# Editing a nanobody against flagellar protein FliT

The target is the flagellar protein FliT: MASGAKLLALYDAILAISQQMREHAQADEWDALVDKELERRQLVAALRTELEIAPSPLNPAEQTQSETTIKAILSLDEETRKLAERWMGELGEKLGSIKTSRRLQNTYLAP

The starting nanobody, numbered sequentially along its chain, is: QVQLVESGGGVVQAGGSLRLSCAASGSTSGIVFMAWYRQAPGNVRRLVAAINVINGTPNYEDSVRGRFTISRDNAENTVSLQMNSLKPEDTAIYYCNVNQLSRPTRQSQDSWGQGTQVTVSS

Folding the sequences together gives this model.
């Protein structure tokens, strides 16, 4: 009933945005990173909705693909988070962009 | 708004081929993936194939894997579905779809074409 292909397409879209977020962090583009996180949250909401409407019967290959994709997303997030936290620590000792720091804290680094 | 125009549907004998095409126009920024869905009479609309706009990765429903190929032309905002080895059970209305993050809300939303009929006779 529910399409495994749609679930995989959503996972892949989330991965692609997560890759862009890491690139933004590496380039010190923190406002862009926050914008991408807000976009990513919408895709996660779409994924959650798809799973609730009709739990997907992923075949074994699709399950492995999803697990690989999820692992890649989590690894990217860990690296992006380390970069963001280092930048926030450095900013705390210097006058800097208070607006960008607040946005990052309130959105991406929020508990 | 994104406008989607499908073409390429028709009637074909089992074992034959068709190529569907869909051109996207209008507000095309923020597209995440482009896709083809199909709906047979009495059934729900189901995703057949999708292609990620950022990295080009395709995803297929199992029943069409190896027979159908989705491709995208970035310059034309066009998605195509090459359908080979067609079977009577592939008979359906095929819909072009875009999944897009809208501005300013960034909500994920789907846009749809009017559909094109594909009929595979035995």
């Amino acid at each position: 009933m529910a399409s495994g292909a749609k679930l995989l397409a959503l996972y892949d879209a989330i991965l692609a945005i997560s890759q862009q977020m890491r690139e933004h962090a590496q380039a010190d583009e923190w406002d862009a990173l926050v914008d991408k996180e807000l976009e990513r949250r919408q895709l996660v909401a779409a994924l959650r909705t798809e799973l609730e409407i009709a739990p997907s019967p992923l075949n074994p290959a699709e399950q492995t693909q999803s697990e690989t994709t999820i692992k890649a997303i989590l690894s990217l997030d860990e690296e992006t988070r380390k970069l963001a936290e280092r930048w926030m620590g450095e900013l705390g000792e210097k006058l800097g962009s208070i607006k960008t720091s607040r946005r990052l804290q309130n959105t991406y680094l929020a508990p | 708004q994104v406008q989607l125009v499908e073409s390429g549907g028709g009637v074909v004998q089992a074992g034959g081929s068709l190529r569907l095409s869909c051109a996207a126009s209008g507000s095309t920024s923020g597209i995440v993936f482009m896709a083809w869905y199909r709906q047979a009479p009495g059934n729900v609309r189901r995703l057949v194939a999708a292609i990620n706009v950022i990295n080009g990765t395709p995803n297929y429903e199992d029943s069409v894997r190896g027979r159908f190929t989705i491709s995208r032309d970035n310059a034309e905002n066009t998605v195509s579905l090459q359908m080979n080895s067609l079977k009577p059970e592939d008979t359906a209305i095929y819909y072009c779809n875009v999944n897009q993050l809208s501005r300013p809300t960034r909500q994920s939303q789907d846009s749809w074409g009017q559909g094109t009929q594909v009929t595979v006779s035995s």

All structures and outcomes here are computed predictions, not measurements, and real binding may differ.

## The base of CDR3

Trial 1 changes the binder's aspartate 110 to asparagine. In this model, the edit appears to leave the binder worse at binding FliT. Asp110 grazes target Lys6, and the variant cannot be placed reliably, so the negative charge may help by attracting that lysine. The starting design remains the reference, the best design so far, on which each trial builds.

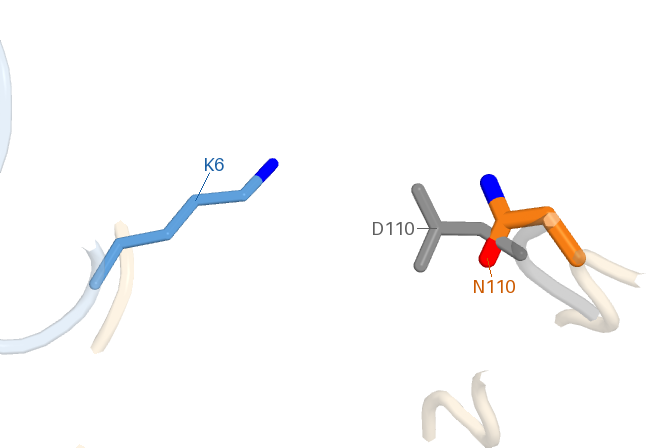
Aspartate 110 to asparagine beside target Lys6, overlaid on the earlier pose, with the old side chain gray, the new one orange and target residues blue. The close-ups each come from a single predicted structure, whose polar contacts are dashed; the discussion ignores those that don't recur across predictions.

## CDR1 and CDR2 against the target's helices

Trial 2 changes valine 32 to glutamine. With this edit in place, the binder is predicted to outperform the reference. Val32 rests against target Ala13 and Leu43, whereas Gln32 keeps only Leu43. A longer side chain with a polar tip may suit the site, although the contacts alone do not explain the gain. Gln32 is carried forward.

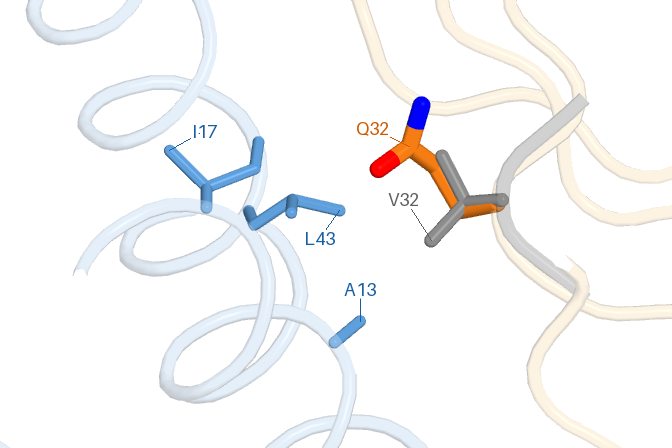
Valine 32 to glutamine, with target Ala13, Ile17 and Leu43.

Trial 3 changes phenylalanine 33 to tyrosine. The predicted outcome is a large loss of binding. Phe33 lies against target Ala9 and Leu10, and the variant has no dependable placement. This nonpolar patch probably offers the added hydroxyl neither room nor a hydrogen-bond partner.

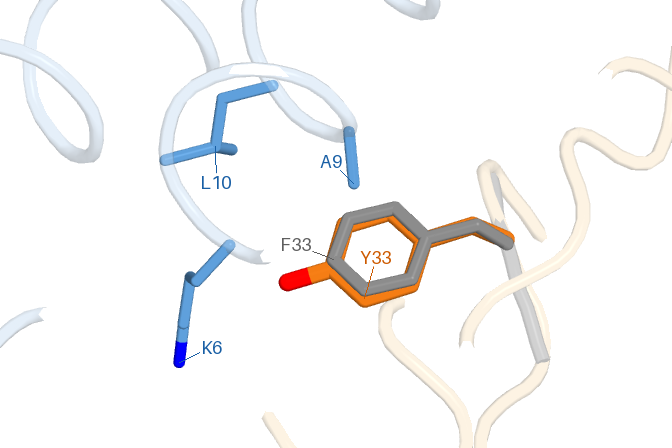
Phenylalanine 33 to tyrosine, with target Lys6, Ala9 and Leu10.

Trial 4 combines phenylalanine 33 to tryptophan with threonine 105 to isoleucine. The prediction flags a possible large loss of affinity. Phe33 sits on target Ala9 and Leu10, while Thr105 only brushes target Gln42. The variant's position is uncertain; the bulkier ring may fit poorly, but the two edits cannot be separated.

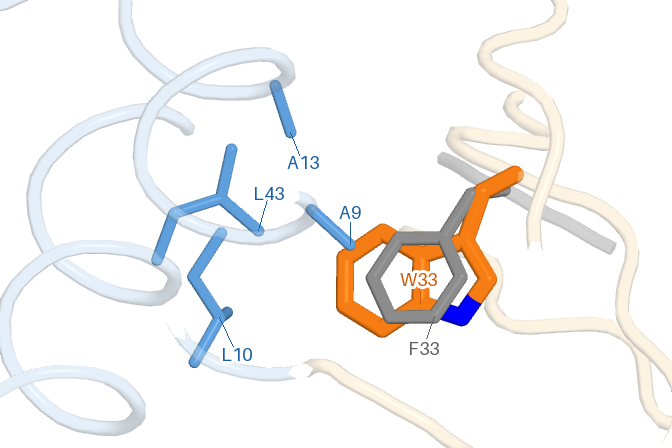
Phenylalanine 33 to tryptophan, with target Ala9, Leu10, Ala13 and Leu43.

Trial 5 changes the binder's asparagine 59 to aspartate. In the model, this variant seems to bind far less strongly than the reference. Asn59 touches target Leu8 and hydrogen-bonds to target Gln65, while the variant yields no convincing complex. Aspartate has a similar shape, so the likely costs are a lost hydrogen-bond donor and a charge beside leucine.

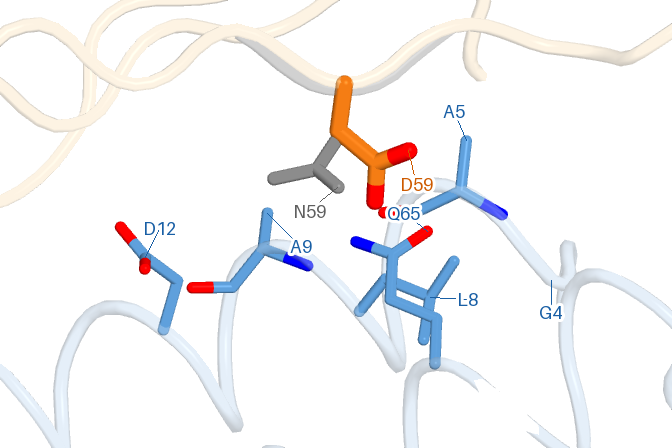
Asparagine 59 to aspartate, overlaid on the earlier pose, near target Leu8, Asp12 and Gln65.

## CDR3 and CDR1 around target Leu43

Trial 6 changes leucine 101 to valine and arginine 103 to asparagine. In this model, the pair appears to improve binding. Val101 keeps leucine's contacts with target Glu39 and Leu43 and adds Gln42; neither residue at binder position 103 steadily touches FliT.

The backbones of binder Pro104 and Gln107 gain hydrogen bonds to target Gln42, and Gln107 meets target Ala45. Meanwhile, binder Asn52 loses its packing and Asn55 its hydrogen bond with target Asp12, and binder Arg106 leaves target Leu38. CDR3 may settle more favorably, though neither edit can take sole credit. Both enter the reference.

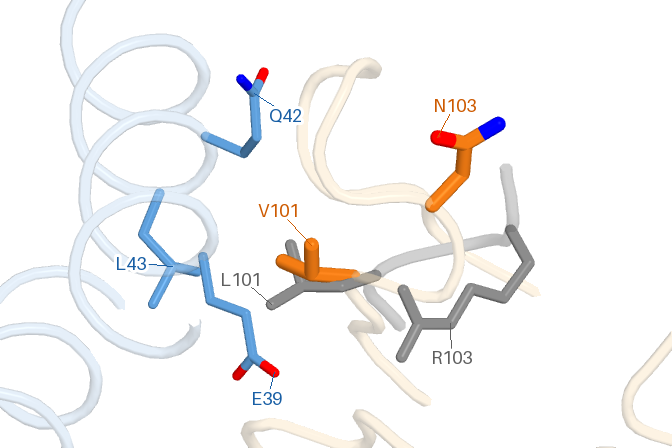
Leucine 101 to valine and arginine 103 to asparagine, with target Glu39, Gln42 and Leu43.

Trial 7 changes glutamine 32 to phenylalanine. With this edit, the binder is expected to fall far short of the reference. Gln32 leans on target Leu43, but the variant finds no clear seat. Although leucine generally welcomes nonpolar neighbors, a rigid ring may be too bulky here.

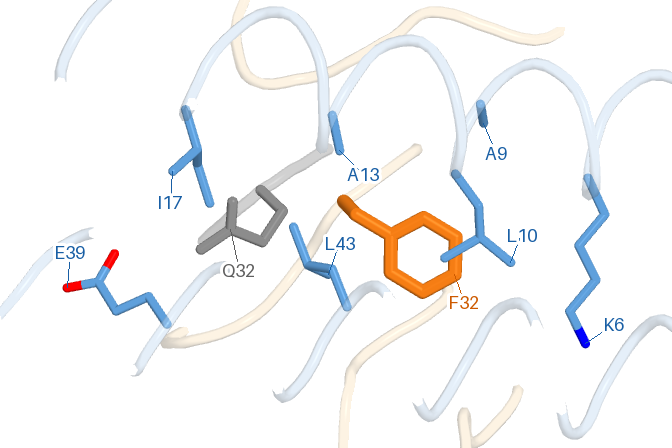
Glutamine 32 to phenylalanine, among target residues including Leu10, Ala13, Ile17 and Leu43.

Trial 8 pairs glutamine 32 to glycine with asparagine 59 to methionine. The computed outcome is a large loss of binding. Glycine removes the side chain that meets target Leu43, and methionine lacks the amide that bonds to target Gln65. No reliable complex emerges, and either edit could be responsible.

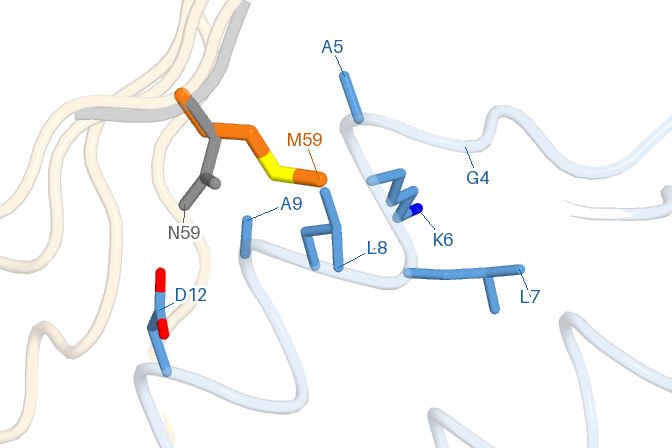
Asparagine 59 to methionine, overlaid on the earlier pose, near target Ala5, Leu8, Ala9 and Asp12.

Trial 9 changes phenylalanine 33 to isoleucine. The model flags a possible steep drop in affinity. Where Phe33 covers target Ala9 and Leu10, the variant's contacts cannot be established. Isoleucine is also hydrophobic, which suggests that the ring's flat shape matters.

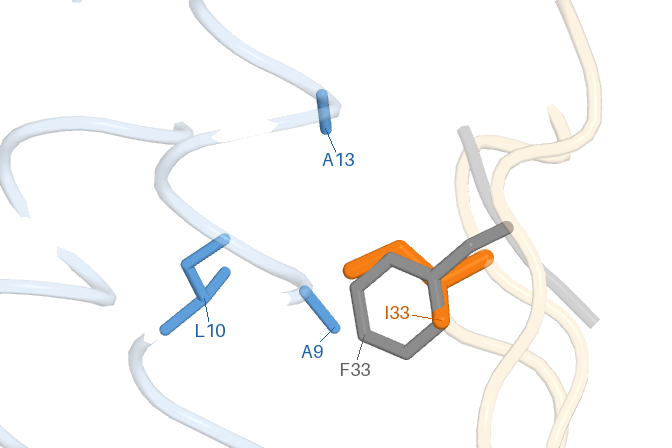
Phenylalanine 33 to isoleucine, with target Ala9, Leu10 and Ala13.

## CDR3 along target Gln42

Trial 10 changes serine 108 to threonine. This variant seems, by prediction, to bind much less strongly than the reference. Ser108 makes a backbone-to-backbone hydrogen bond with target Gln42; Thr108 instead presses against target Gln42, Leu43 and Ala46. Binder Gln107 loses its backbone bond to Gln42 and its packing with target Ala45 and Ala46. The extra methyl group may push the loop out of position.

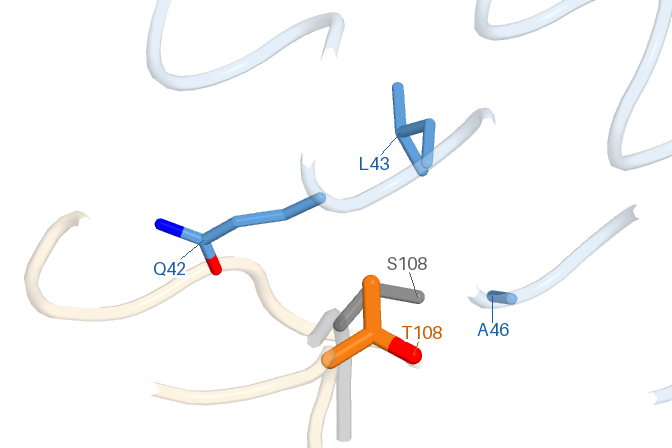
Serine 108 to threonine, with target Gln42, Leu43 and Ala46.

Trial 11 changes threonine 105 to glutamine and arginine 106 to isoleucine. In this model, the edits appear to leave binding about the same. Both positions only skim target Gln42 before and after, which may explain their tolerance. Binder Pro104 gains contact with target Leu38, but the reference is unchanged.

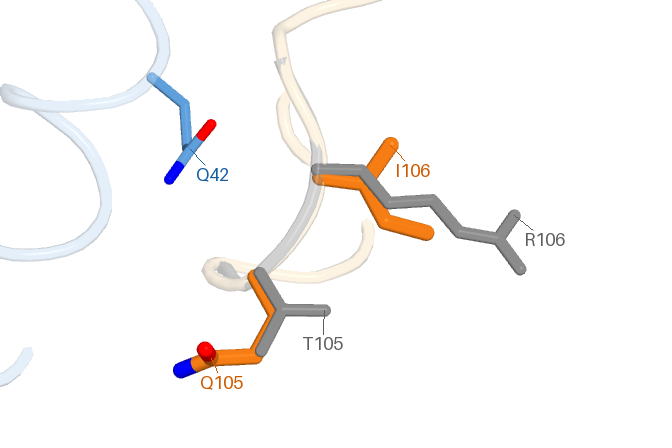
Threonine 105 to glutamine and arginine 106 to isoleucine, with target Gln42.

## Along CDR1

Trial 12 combines threonine 28 to isoleucine with glutamine 32 to valine. With both in place, the binder is predicted to underperform the reference. Position 28 makes no lasting contact either way, and Val32 regains target Ala13 alongside Leu43. Binder Asn52 gains contacts with target Asp12, while binder Pro104 and Gln107 lose their backbone bonds to target Gln42. The result agrees with trial 2 in favoring glutamine, though Ile28 may contribute.

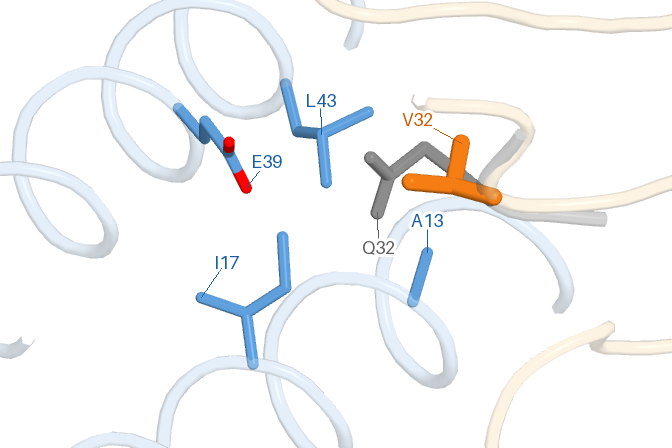
Glutamine 32 to valine, with target Ala13, Ile17, Glu39 and Leu43.

Trial 13 changes phenylalanine 33 to threonine. The expected outcome is a large loss of binding. The model cannot settle on a placement, and small, polar threonine probably fails to cover target Ala9 and Leu10 as the ring does.

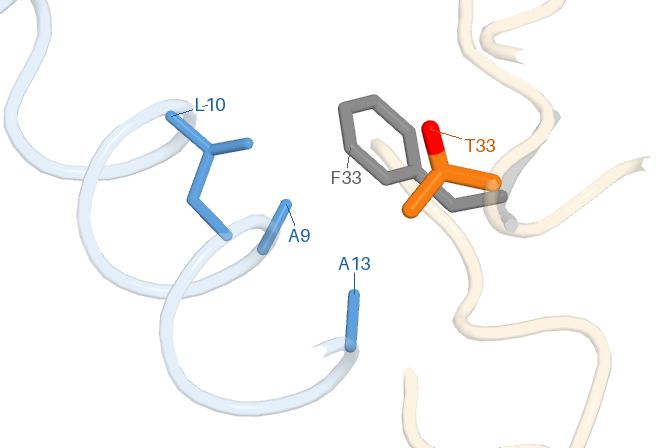
Phenylalanine 33 to threonine, overlaid on the earlier pose, with target Ala9, Leu10 and Ala13.

## CDR2 beside target Asp12

Trial 14 changes threonine 57 to arginine. The prediction flags a possible gain in affinity. Thr57 rests on target Asp12; Arg57 keeps that contact and adds a salt bridge, a plausible source of the gain. In CDR3, hydrogen bonds to target Gln42 shift from the Pro104 and Gln107 backbones to Thr105 and the Ser102 backbone. Arg57 joins the reference.

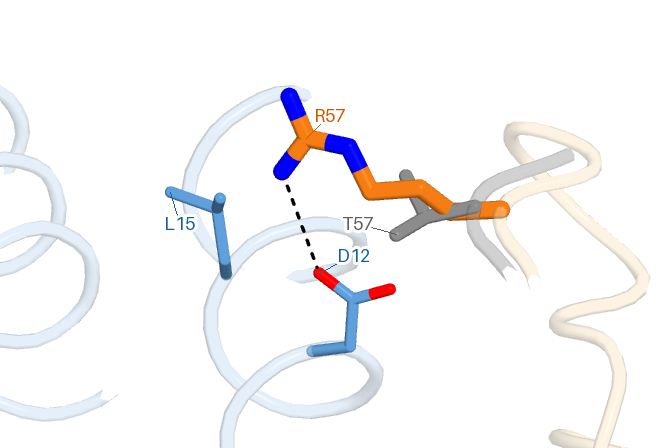
Threonine 57 to arginine, with target Asp12 and Leu15.

## CDR3 near target Ala46

Trial 15 changes proline 104 to glutamate and glutamine 107 to glycine. The modelled variant seems to bind less strongly than the reference. Position 104 has no stable contact in either form. Gln107 lies on target Ala45 and Ala46 and hydrogen-bonds to target Thr49, whereas Gly107 merely grazes the helix. Losing that side chain, or proline's rigidity, could explain the decline.

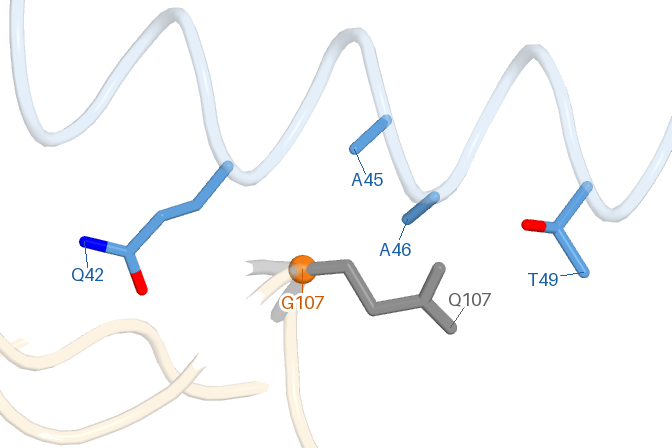
Glutamine 107 to glycine, with target Gln42, Ala45, Ala46 and Thr49.

Trial 16 tests glutamine 107 to glycine alone. In this model, the edit appears to weaken binding. Gly107 makes a backbone bond to target Gln42 but gives up the packing on target Ala45 and Ala46 and the bond to Thr49. Binder Ser102, Thr105 and Ser108 also lose their bonds to Gln42, suggesting that Gln107 steadies the whole loop.

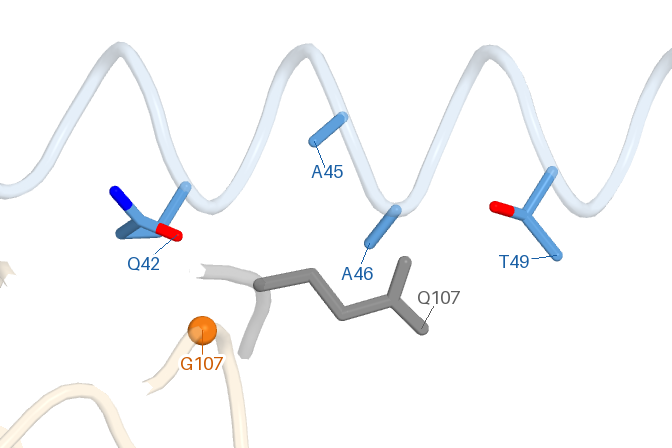
Glutamine 107 to glycine, beside target Gln42, Ala45, Ala46 and Thr49.

Trial 17 changes asparagine 99 to phenylalanine and serine 102 to asparagine. With these edits, the binder is predicted to roughly match the reference. Asn99 scarcely reaches target Leu10 and Leu43; Phe99 nestles against both and Ala46, while Asn102 keeps the backbone bond to target Gln42.

Binder Arg106 gains contact with target Leu38. Binder Gln107 trades its packing on target Ala45 and Ala46 for a backbone bond to Gln42, and binder Thr105 loses its bond there. Gains and losses may cancel, and neither edit is kept.

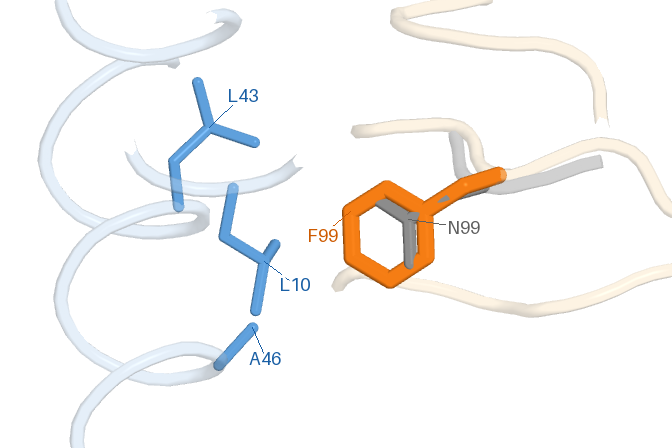
Asparagine 99 to phenylalanine, with target Leu10, Leu43 and Ala46.

## The whole interface

The best design comes from trial 14 and carries Gln32, Arg57, Val101 and Asn103. It is predicted to bind far better than the starting nanobody, with a confidently modelled interface.

Its sequence is: QVQLVESGGGVVQAGGSLRLSCAASGSTSGIQFMAWYRQAPGNVRRLVAAINVINGRPNYEDSVRGRFTISRDNAENTVSLQMNSLKPEDTAIYYCNVNQVSNPTRQSQDSWGQGTQVTVSS

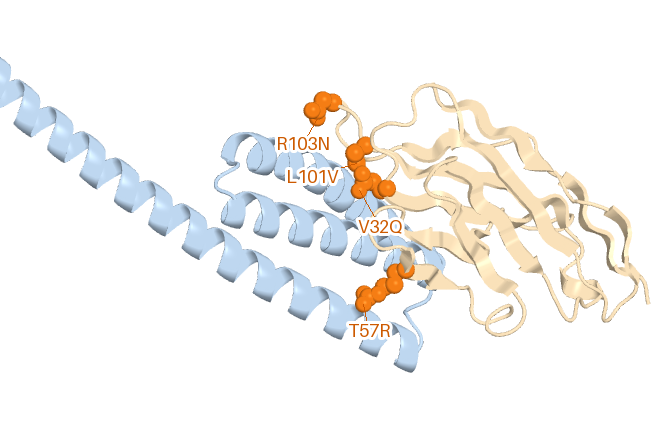
The final complex, with FliT pale blue, the binder pale orange and side chains that differ from the start as orange spheres.

The predictions favor a binder with phenylalanine at 33 over target Ala9 and Leu10, glutamine at 32 against target Leu43, and positively charged arginine at 57 opposite target Asp12. They also favor neutral amides that both pack and hydrogen-bond: binder Asn59 at target Leu8 and Gln65, and binder Gln107 at target Ala45, Ala46 and Thr49. CDR3 fares best with Val101 and Asn103, tested only together, a small serine at 108 beside target Gln42, and an acidic Asp110, which forms a salt bridge with target Lys6 in the final model. Binder Tyr37, Leu47, Ile54 and Asp62 also contact FliT but remain untested.

The predictions disfavor reshaping or polarizing the ring at 33, placing phenylalanine at 32, putting a negative charge at 59, neutralizing 110, removing the side chain at 107 and branching the one at 108. In these models, matched shape and polar partners count for more than added nonpolar contact.